Our target is RsfS, the bacterial ribosomal silencing factor, which keeps the two ribosomal subunits from joining. The site is a stretch of beta sheet bordered by helices and loops, with aromatic and aliphatic side chains alongside histidines and acidic residues.

Here is the target sequence: MAKTSQLSSAEAAQRAAQAALDLKANDVVILNLKGVTDMADFFVIASGTSDTHVRAIAQNVMEDLDKLGVPVHHEEGVTQGRWALLDYVDFVVHVFHPTLRHFYQLERLWSDAEVVKVQPQDAPAGAQ

And here is our starting design, a helical minibinder of 70 residues: MSEAEKLYEEFKELYEEAPNIDPKETQKRAESLLKRFQKALKKEGLPKEKFSRAVIILGKILIKAAKFNQ

Backbone model:
């Protein structure tokens, strides 16, 4: 029985990161933006290897979170697979083509934000 | 097409091209686009449409990246 509507923004961000890792996304990180900006509590950032891979990752994130009762507020760029942006209001998921990930390295742009790395085999939600 | 939607298309082109544009030019164009977008939102009382947040987020990221690369 899936949990709906009870995930905190931090838990949902972790589940989004896990969904990206399930599709073999690269360089998956979470930026904690609380106290840094009012735009969102977290950015979840991932890279694909191609436009097709970026699209698949973004779609998997949306599907998984929707099943958990966390529907996307707005999506941009998923079809193009260059920079897919999934706006969940409390957090934002960014899935980049590798060229744009190299350029935009969001963790460098917000160097005063806490960087939380997600370990593929240590995710606590759902226990191994 | 609303002014907000037109500006979004311009942002979309700009952030994909930013790696290949002089960062000072990118900053100038992005700041102009963001200012025009925010003015359009305020003047028209545009609905808090789902994409307006995305446009503001993209614009702020683009400006920050452009400044960082100067």
């Amino acid at each position: 029985m899936a949990k709906t509507s009870q995930l905190s923004s931090a838990e949902a961000a972790q589940r989004a990161a896990q969904a990206a890792l399930d599709l073999k996304a690269n360089d998956v990180v979470i930026l904690n933006l609380k106290g840094v900006t009012d735009m969102a509590d977290f950015f979840v950032i991932a890279s694909g290897t191609s436009d097709t891979h970026v699209r698949a990752i973004a779609q998997n994130v949306m599907e998984d979170l929707d099943k958990l009762g966390v529907p996307v507020h707005h999506e941009e760029g998923v079809t193009q697979g260059r920079w897919a942006l999934l706006d969940y209001v409390d957090f934002v998921v960014h899935v980049f083509h590798p060229t744009l990930r190299h350029f935009y390295q969001l963790e460098r742009l917000w160097s005063d934000a806490e960087v939380v790395k997600v370990q593929p085999q240590d995710a606590p939600a759902g226990a191994q | 097409m609303s002014e907000a939607e037109k500006l979004y298309e311009e942002f979309k082109e700009l952030y994909e091209e930013a790696p290949n544009i002089d960062p000072k030019e990118t900053q100038k164009r992005a700041e102009s686009l963001l200012k025009r977008f925010q003015k359009a939102l305020k003047k028209e009382g545009l609905p808090k449409e789902k994409f307006s947040r995305a446009v503001i987020i993209l614009g702020k990221i683009l400006i920050k990246a452009a400044k960082f690369n100067q």

Every structure and every verdict on binding here is computed, and nothing has been measured.

The binder meets the target mainly through its first and third helices. On the third, I61 sits among target F43, W83, Y104, L106 and W110, while R53 pairs with target D87. On the first, Y8 hydrogen-bonds to target E76 and Y15 leans on target W83. At each step we make substitutions in the best binder so far, which we call the reference, and compare the two.

## Step 1: F51P + R53A

We begin with F51P + R53A, which is predicted to weaken binding. Proline still touches target H74, as the phenylalanine does. Alanine, however, gives up the arginine's salt bridge to target D87 and its hydrogen bonds to the backbone of target M39 and V89. That loss is a plausible cause, though proline can also disturb a helix, and we cannot separate the two effects.

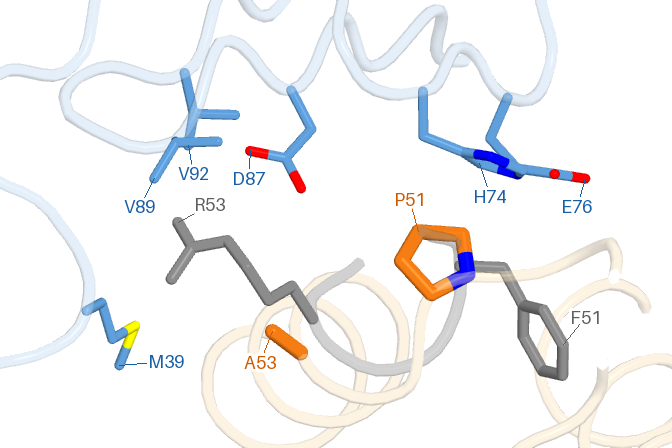
R53A and F51P near target M39, H74, D87 and V89, with old side chains in gray, new ones in orange and target residues in blue. Dashes in these pictures mark polar contacts in a single prediction; the text counts only contacts that most of the models share.

## Step 2: K12S + K50S + I57Y

With K12S + K50S + I57Y, the design ranks about the same. Binder S12 lets go of target Q80, while S50 stays against target H73 and H74 and adds a hydrogen bond to the latter. Where binder I57 only grazes the surface, tyrosine rests on target M39 and V92 and hydrogen-bonds to the M39 backbone. Gains and losses may cancel, and we keep the reference.

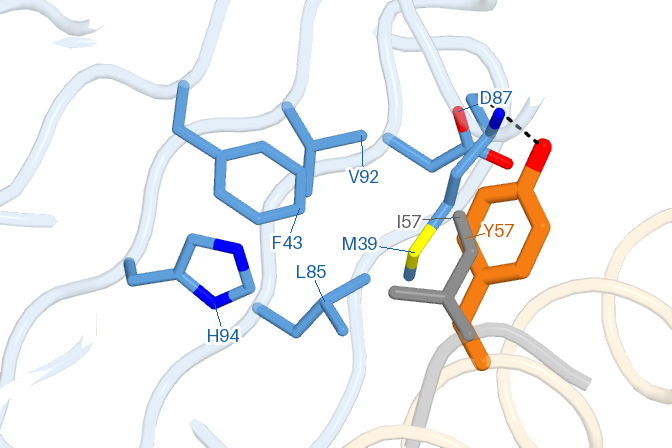
I57Y beside target M39, L85 and V92.

## Step 3: R53E + I61V

R53E + I61V makes the design far less likely to bind, by the model. The binder cannot be placed reliably, so we reason from the old contacts. Glutamate would put a negative charge next to target D87, where arginine forms a salt bridge. Valine, one carbon shorter than isoleucine, would probably underfill the hydrophobic pocket around target F43 and W83. Either change could be responsible.

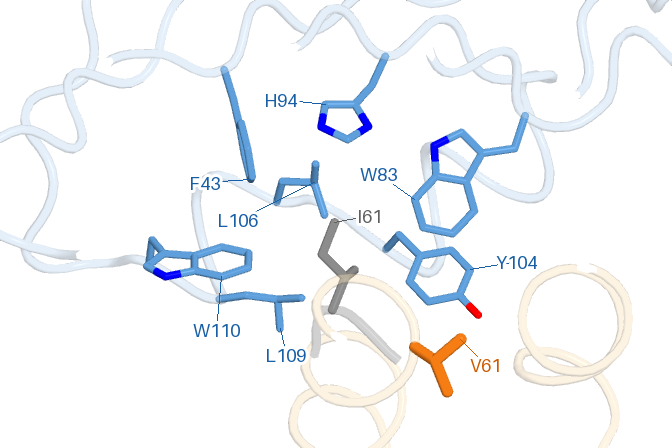
I61V, overlaid on the reference pose, among target F43, W83, Y104, L106 and W110.

## Step 4: A18R + F51Y + I61L

Next comes A18R + F51Y + I61L, and it ranks far worse. We have no trustworthy complex to inspect. Arginine brings bulk and charge to a spot where alanine touches target F103, and tyrosine adds a hydroxyl near target H74. Leucine matches isoleucine in size but branches differently, which might matter in a snug pocket. The blame remains undivided.

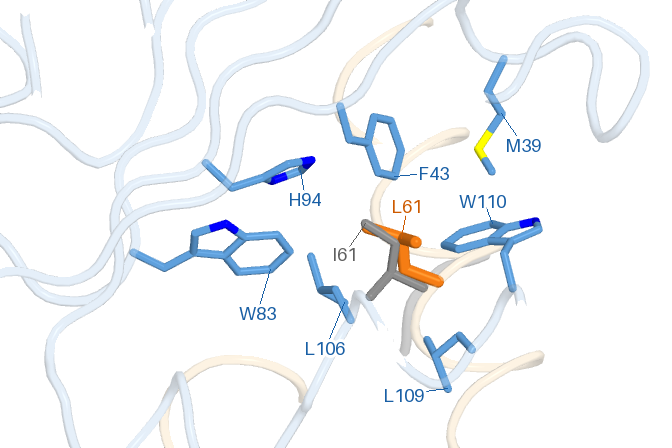
I61L with target F43, W83, L106 and W110.

## Step 5: A18Q + K64Y + F68R

A18Q + K64Y + F68R is predicted to weaken binding greatly. In the reference, binder K64 lies along target L109 and W110 and hydrogen-bonds to the L109 backbone, while binder F68 covers target R108 and L109. A rigid tyrosine may be unable to copy the lysine, and glutamine may crowd target F103. These are guesses, since the variant's position on the target is uncertain.

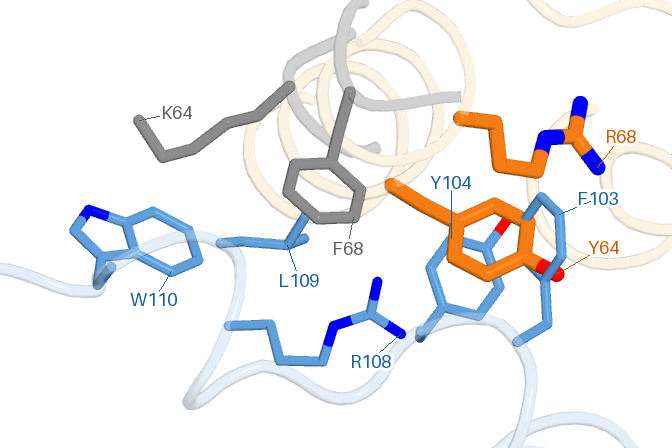
F68R and K64Y, superimposed on the reference pose, near target R108, L109 and W110.

## Step 6: Y15F + R53F + N69T

The variant Y15F + R53F + N69T ranks far worse. Binder F15 keeps the tyrosine's contacts and also reaches target F96 and L100, while T69 nearly loses touch with target F103. Binder F53 only brushes target D87, with no salt bridge or backbone hydrogen bonds. As in step 1, suspicion falls on losing the arginine, although no variant changes it alone.

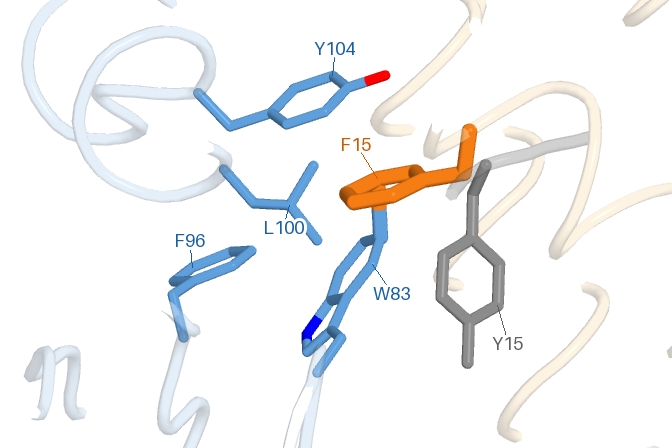
Y15F among target W83, F96, L100 and Y104.

## Step 7: L46E + F51Y + F68R

L46E + F51Y + F68R leaves predicted binding essentially unchanged, and we do not carry it forward. Binder position 46, in a loop, makes no lasting target contact either way. Y51 stays on target H74, and R68 keeps target R108 and L109 while adding a hydrogen bond to the R108 backbone. Since F51Y and F68R are tolerated here, their companions become the likelier culprits in steps 4 and 5.

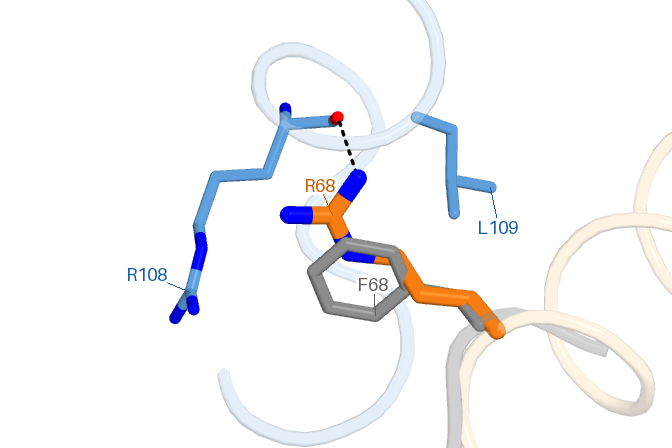
F68R next to target R108 and L109.

## Step 8: K50M

Now a single substitution, K50M: by the model, this design is far less likely to bind. The lysine sits in a binder loop against target H73 and H74, and with methionine no dependable arrangement emerges. Serine is tolerated here in step 2, so the position may need polarity more than positive charge. The contacts alone do not explain so large a drop.

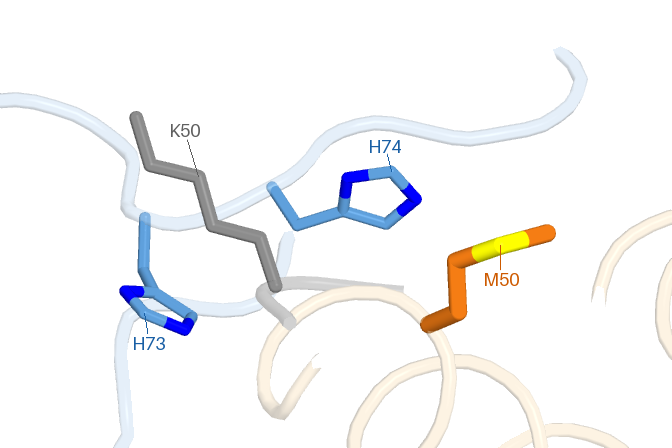
K50M, laid onto the reference pose, beside target H73 and H74.

## Step 9: K12R

K12R ranks far worse. The lysine on the binder's first helix touches target Q80, and the arginine variant has no reliable placement. The charge is preserved, and step 2 suggests that the contact is dispensable. Perhaps the broader guanidinium group fits poorly, but we have no structural explanation.

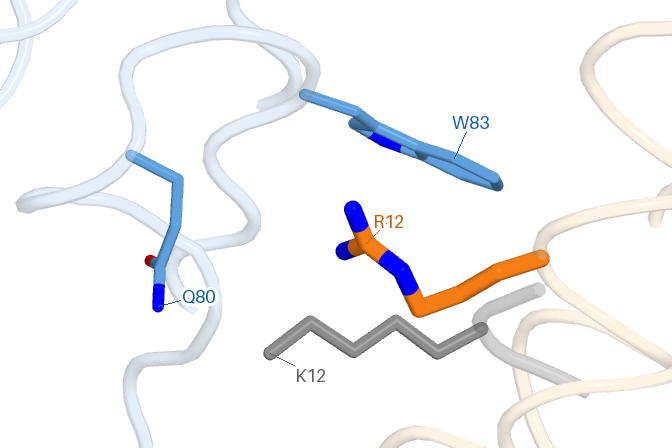
K12R with target Q80 and W83.

## Step 10: E16Q + R53Y + F68Q

For E16Q + R53Y + F68Q, the prediction is much weaker binding. The complex is too uncertain to read. Tyrosine cannot replace the arginine's salt bridge to target D87, and glutamine at binder position 68 offers target L109 less hydrophobic surface. E16Q also removes a negative charge near target R82. Any of these may contribute, and our reference is still the starting design.

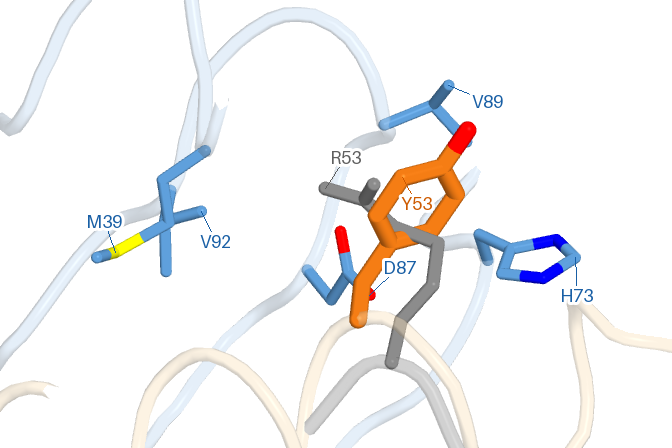
R53Y near target M39, D87 and V89.

## Step 11: F51N

F51N is predicted to strengthen binding, and it becomes the reference. At the start of the binder's third helix, asparagine touches target H74 just as phenylalanine does, so the contacts do not account for the gain. A small polar residue may suit this polar edge of the site, though an aromatic tyrosine is also tolerated in step 7.

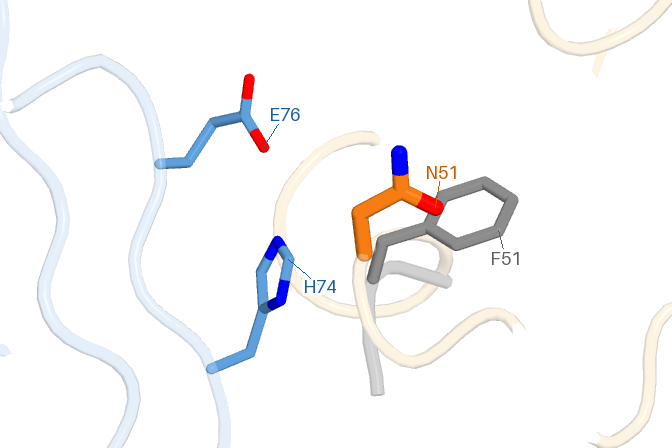
F51N beside target H74 and E76.

## Step 12: A18L + A65I

Adding A18L + A65I gives a design that ranks far worse than our new reference. Binder residue 18 shifts from target F103 to Y104. Residue 65 keeps target Y104 and L109 but trades F103 for L106. Nearby, binder I61 loses target W110 and binder L62 loses target Y104. It looks as though the added bulk disrupts the central packing, and a new salt bridge from binder K60 to target D38 does not make up for it.

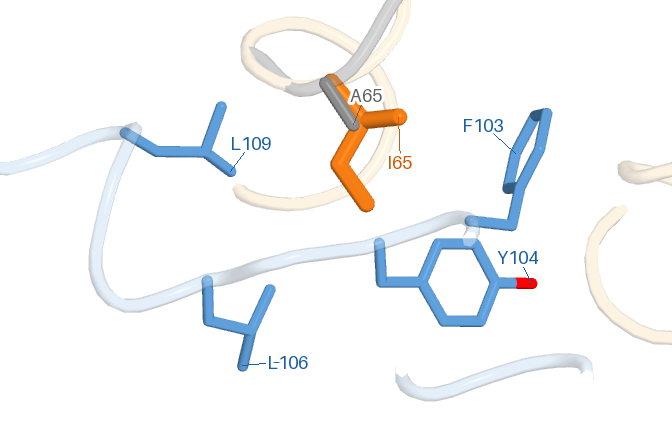
A65I among target F103, Y104, L106 and L109.

## Step 13: P19I + N69K

With P19I + N69K, the design is more likely to bind, by the model, and both substitutions join F51N in the reference. Isoleucine keeps the proline's contacts with target L100 and F103, and may cover that greasy patch better. Lysine stays on target F103 and adds a hydrogen bond to its backbone, plausibly through its longer reach. Meanwhile, binder Y15 exchanges a backbone hydrogen bond with target Y104 for a bond to the backbone of target W83. We can credit only the pair.

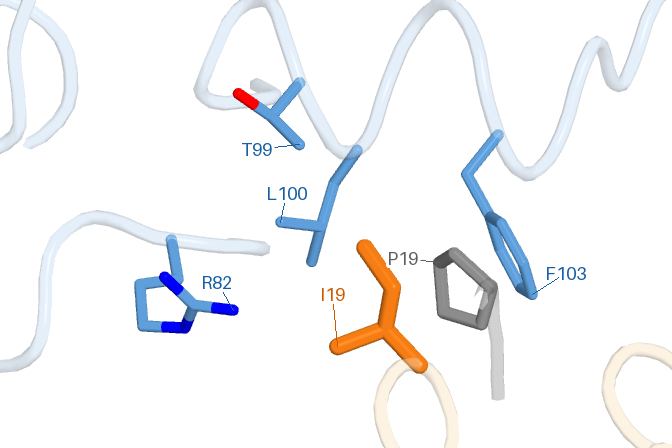
P19I with target T99, L100 and F103.

## Step 14: A65M

A65M is predicted to weaken binding. Methionine adds target F103 to the alanine's contacts with target Y104 and L109. Yet binder Y15 loses its hydrogen bond to target W83, and binder I19 loses target L100. Together with step 12, this suggests that a larger residue at position 65 gains contact at its neighbours' expense. The alanine stays.

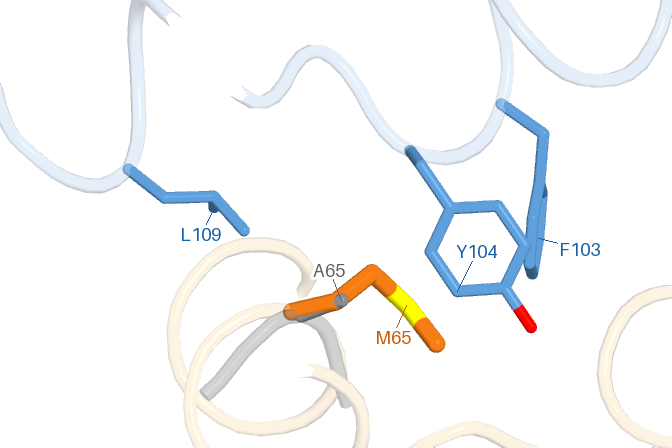
A65M against target F103, Y104 and L109.

## Step 15: F68Y

With F68Y, the design ranks worse. Tyrosine holds on to target L109 but loses R108, so the extra hydroxyl may shift the ring. The binder's first helix also rearranges its contacts, with I19 again leaving target L100. Polarity alone seems an unlikely cause, because arginine, which keeps both target residues, is tolerated in step 7. We retain phenylalanine.

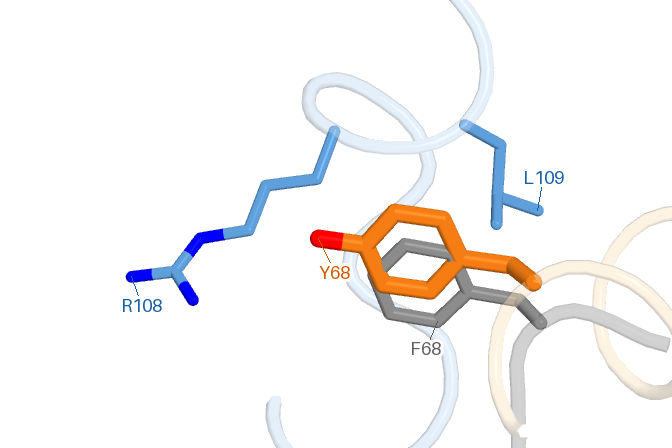
F68Y beside target R108 and L109.

## Step 16: E16Y + N51Y + K60Q

E16Y + N51Y + K60Q ranks better and becomes the reference. Before these substitutions, binder E16 and N51 only skim target Q80 and H74, respectively. The tyrosines now settle against those residues, while glutamine keeps the lysine's contact with target M39. Large rings with polar tips may suit this rim of the site, but no substitution is tested alone.

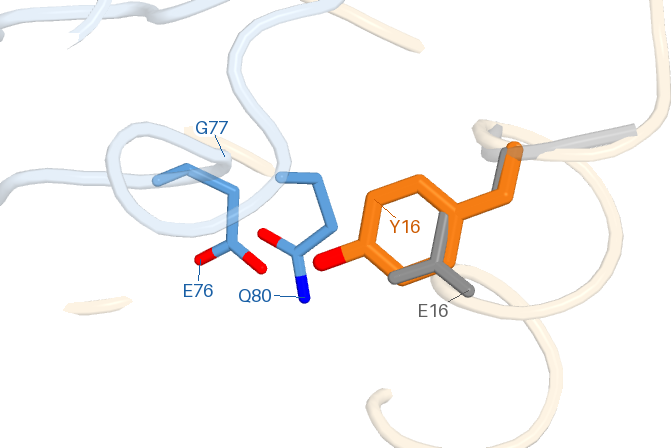
E16Y near target E76, G77 and Q80.

## The resulting design

Our best design overall carries E16Y + P19I + F51Y + K60Q + N69K. It ranks far better than the start, and its interface is predicted with confidence.

Here is its sequence: MSEAEKLYEEFKELYYEAINIDPKETQKRAESLLKRFQKALKKEGLPKEKYSRAVIILGQILIKAAKFKQ

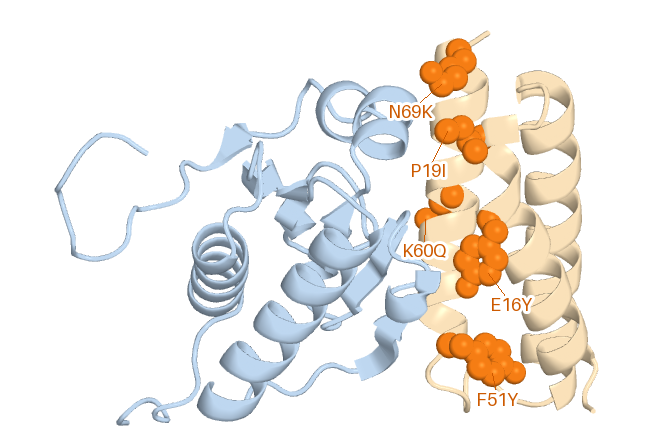
The whole final complex, with the target in pale blue, the binder in pale orange and side chains that differ from the start as orange spheres.

So what does this target want? The predictions favor a hydrophobic centre on the binder's third helix: L58, I61 and L62 against the patch around target F43, W83 and Y104, with a small alanine at binder position 65. They favor anchors on both sides. At one end, binder R53 pairs with target D87. At the other, binder K64 and K69 hydrogen-bond to the target backbone, and F68 covers target R108 and L109.

On the first helix, the favored design places Y8 at target E76, Y15 at target W83 and a hydrophobic I19 at target L100 and F103. The rim allows more choice, and tyrosines at binder positions 16 and 51 belong to the best combination.

The clearest things to avoid, by the model, are K12R, K50M, A65M and F68Y, each unfavorable on its own. Replacing binder R53, reshaping I61 or enlarging A18 also accompanies a worse ranking every time, though always alongside other substitutions.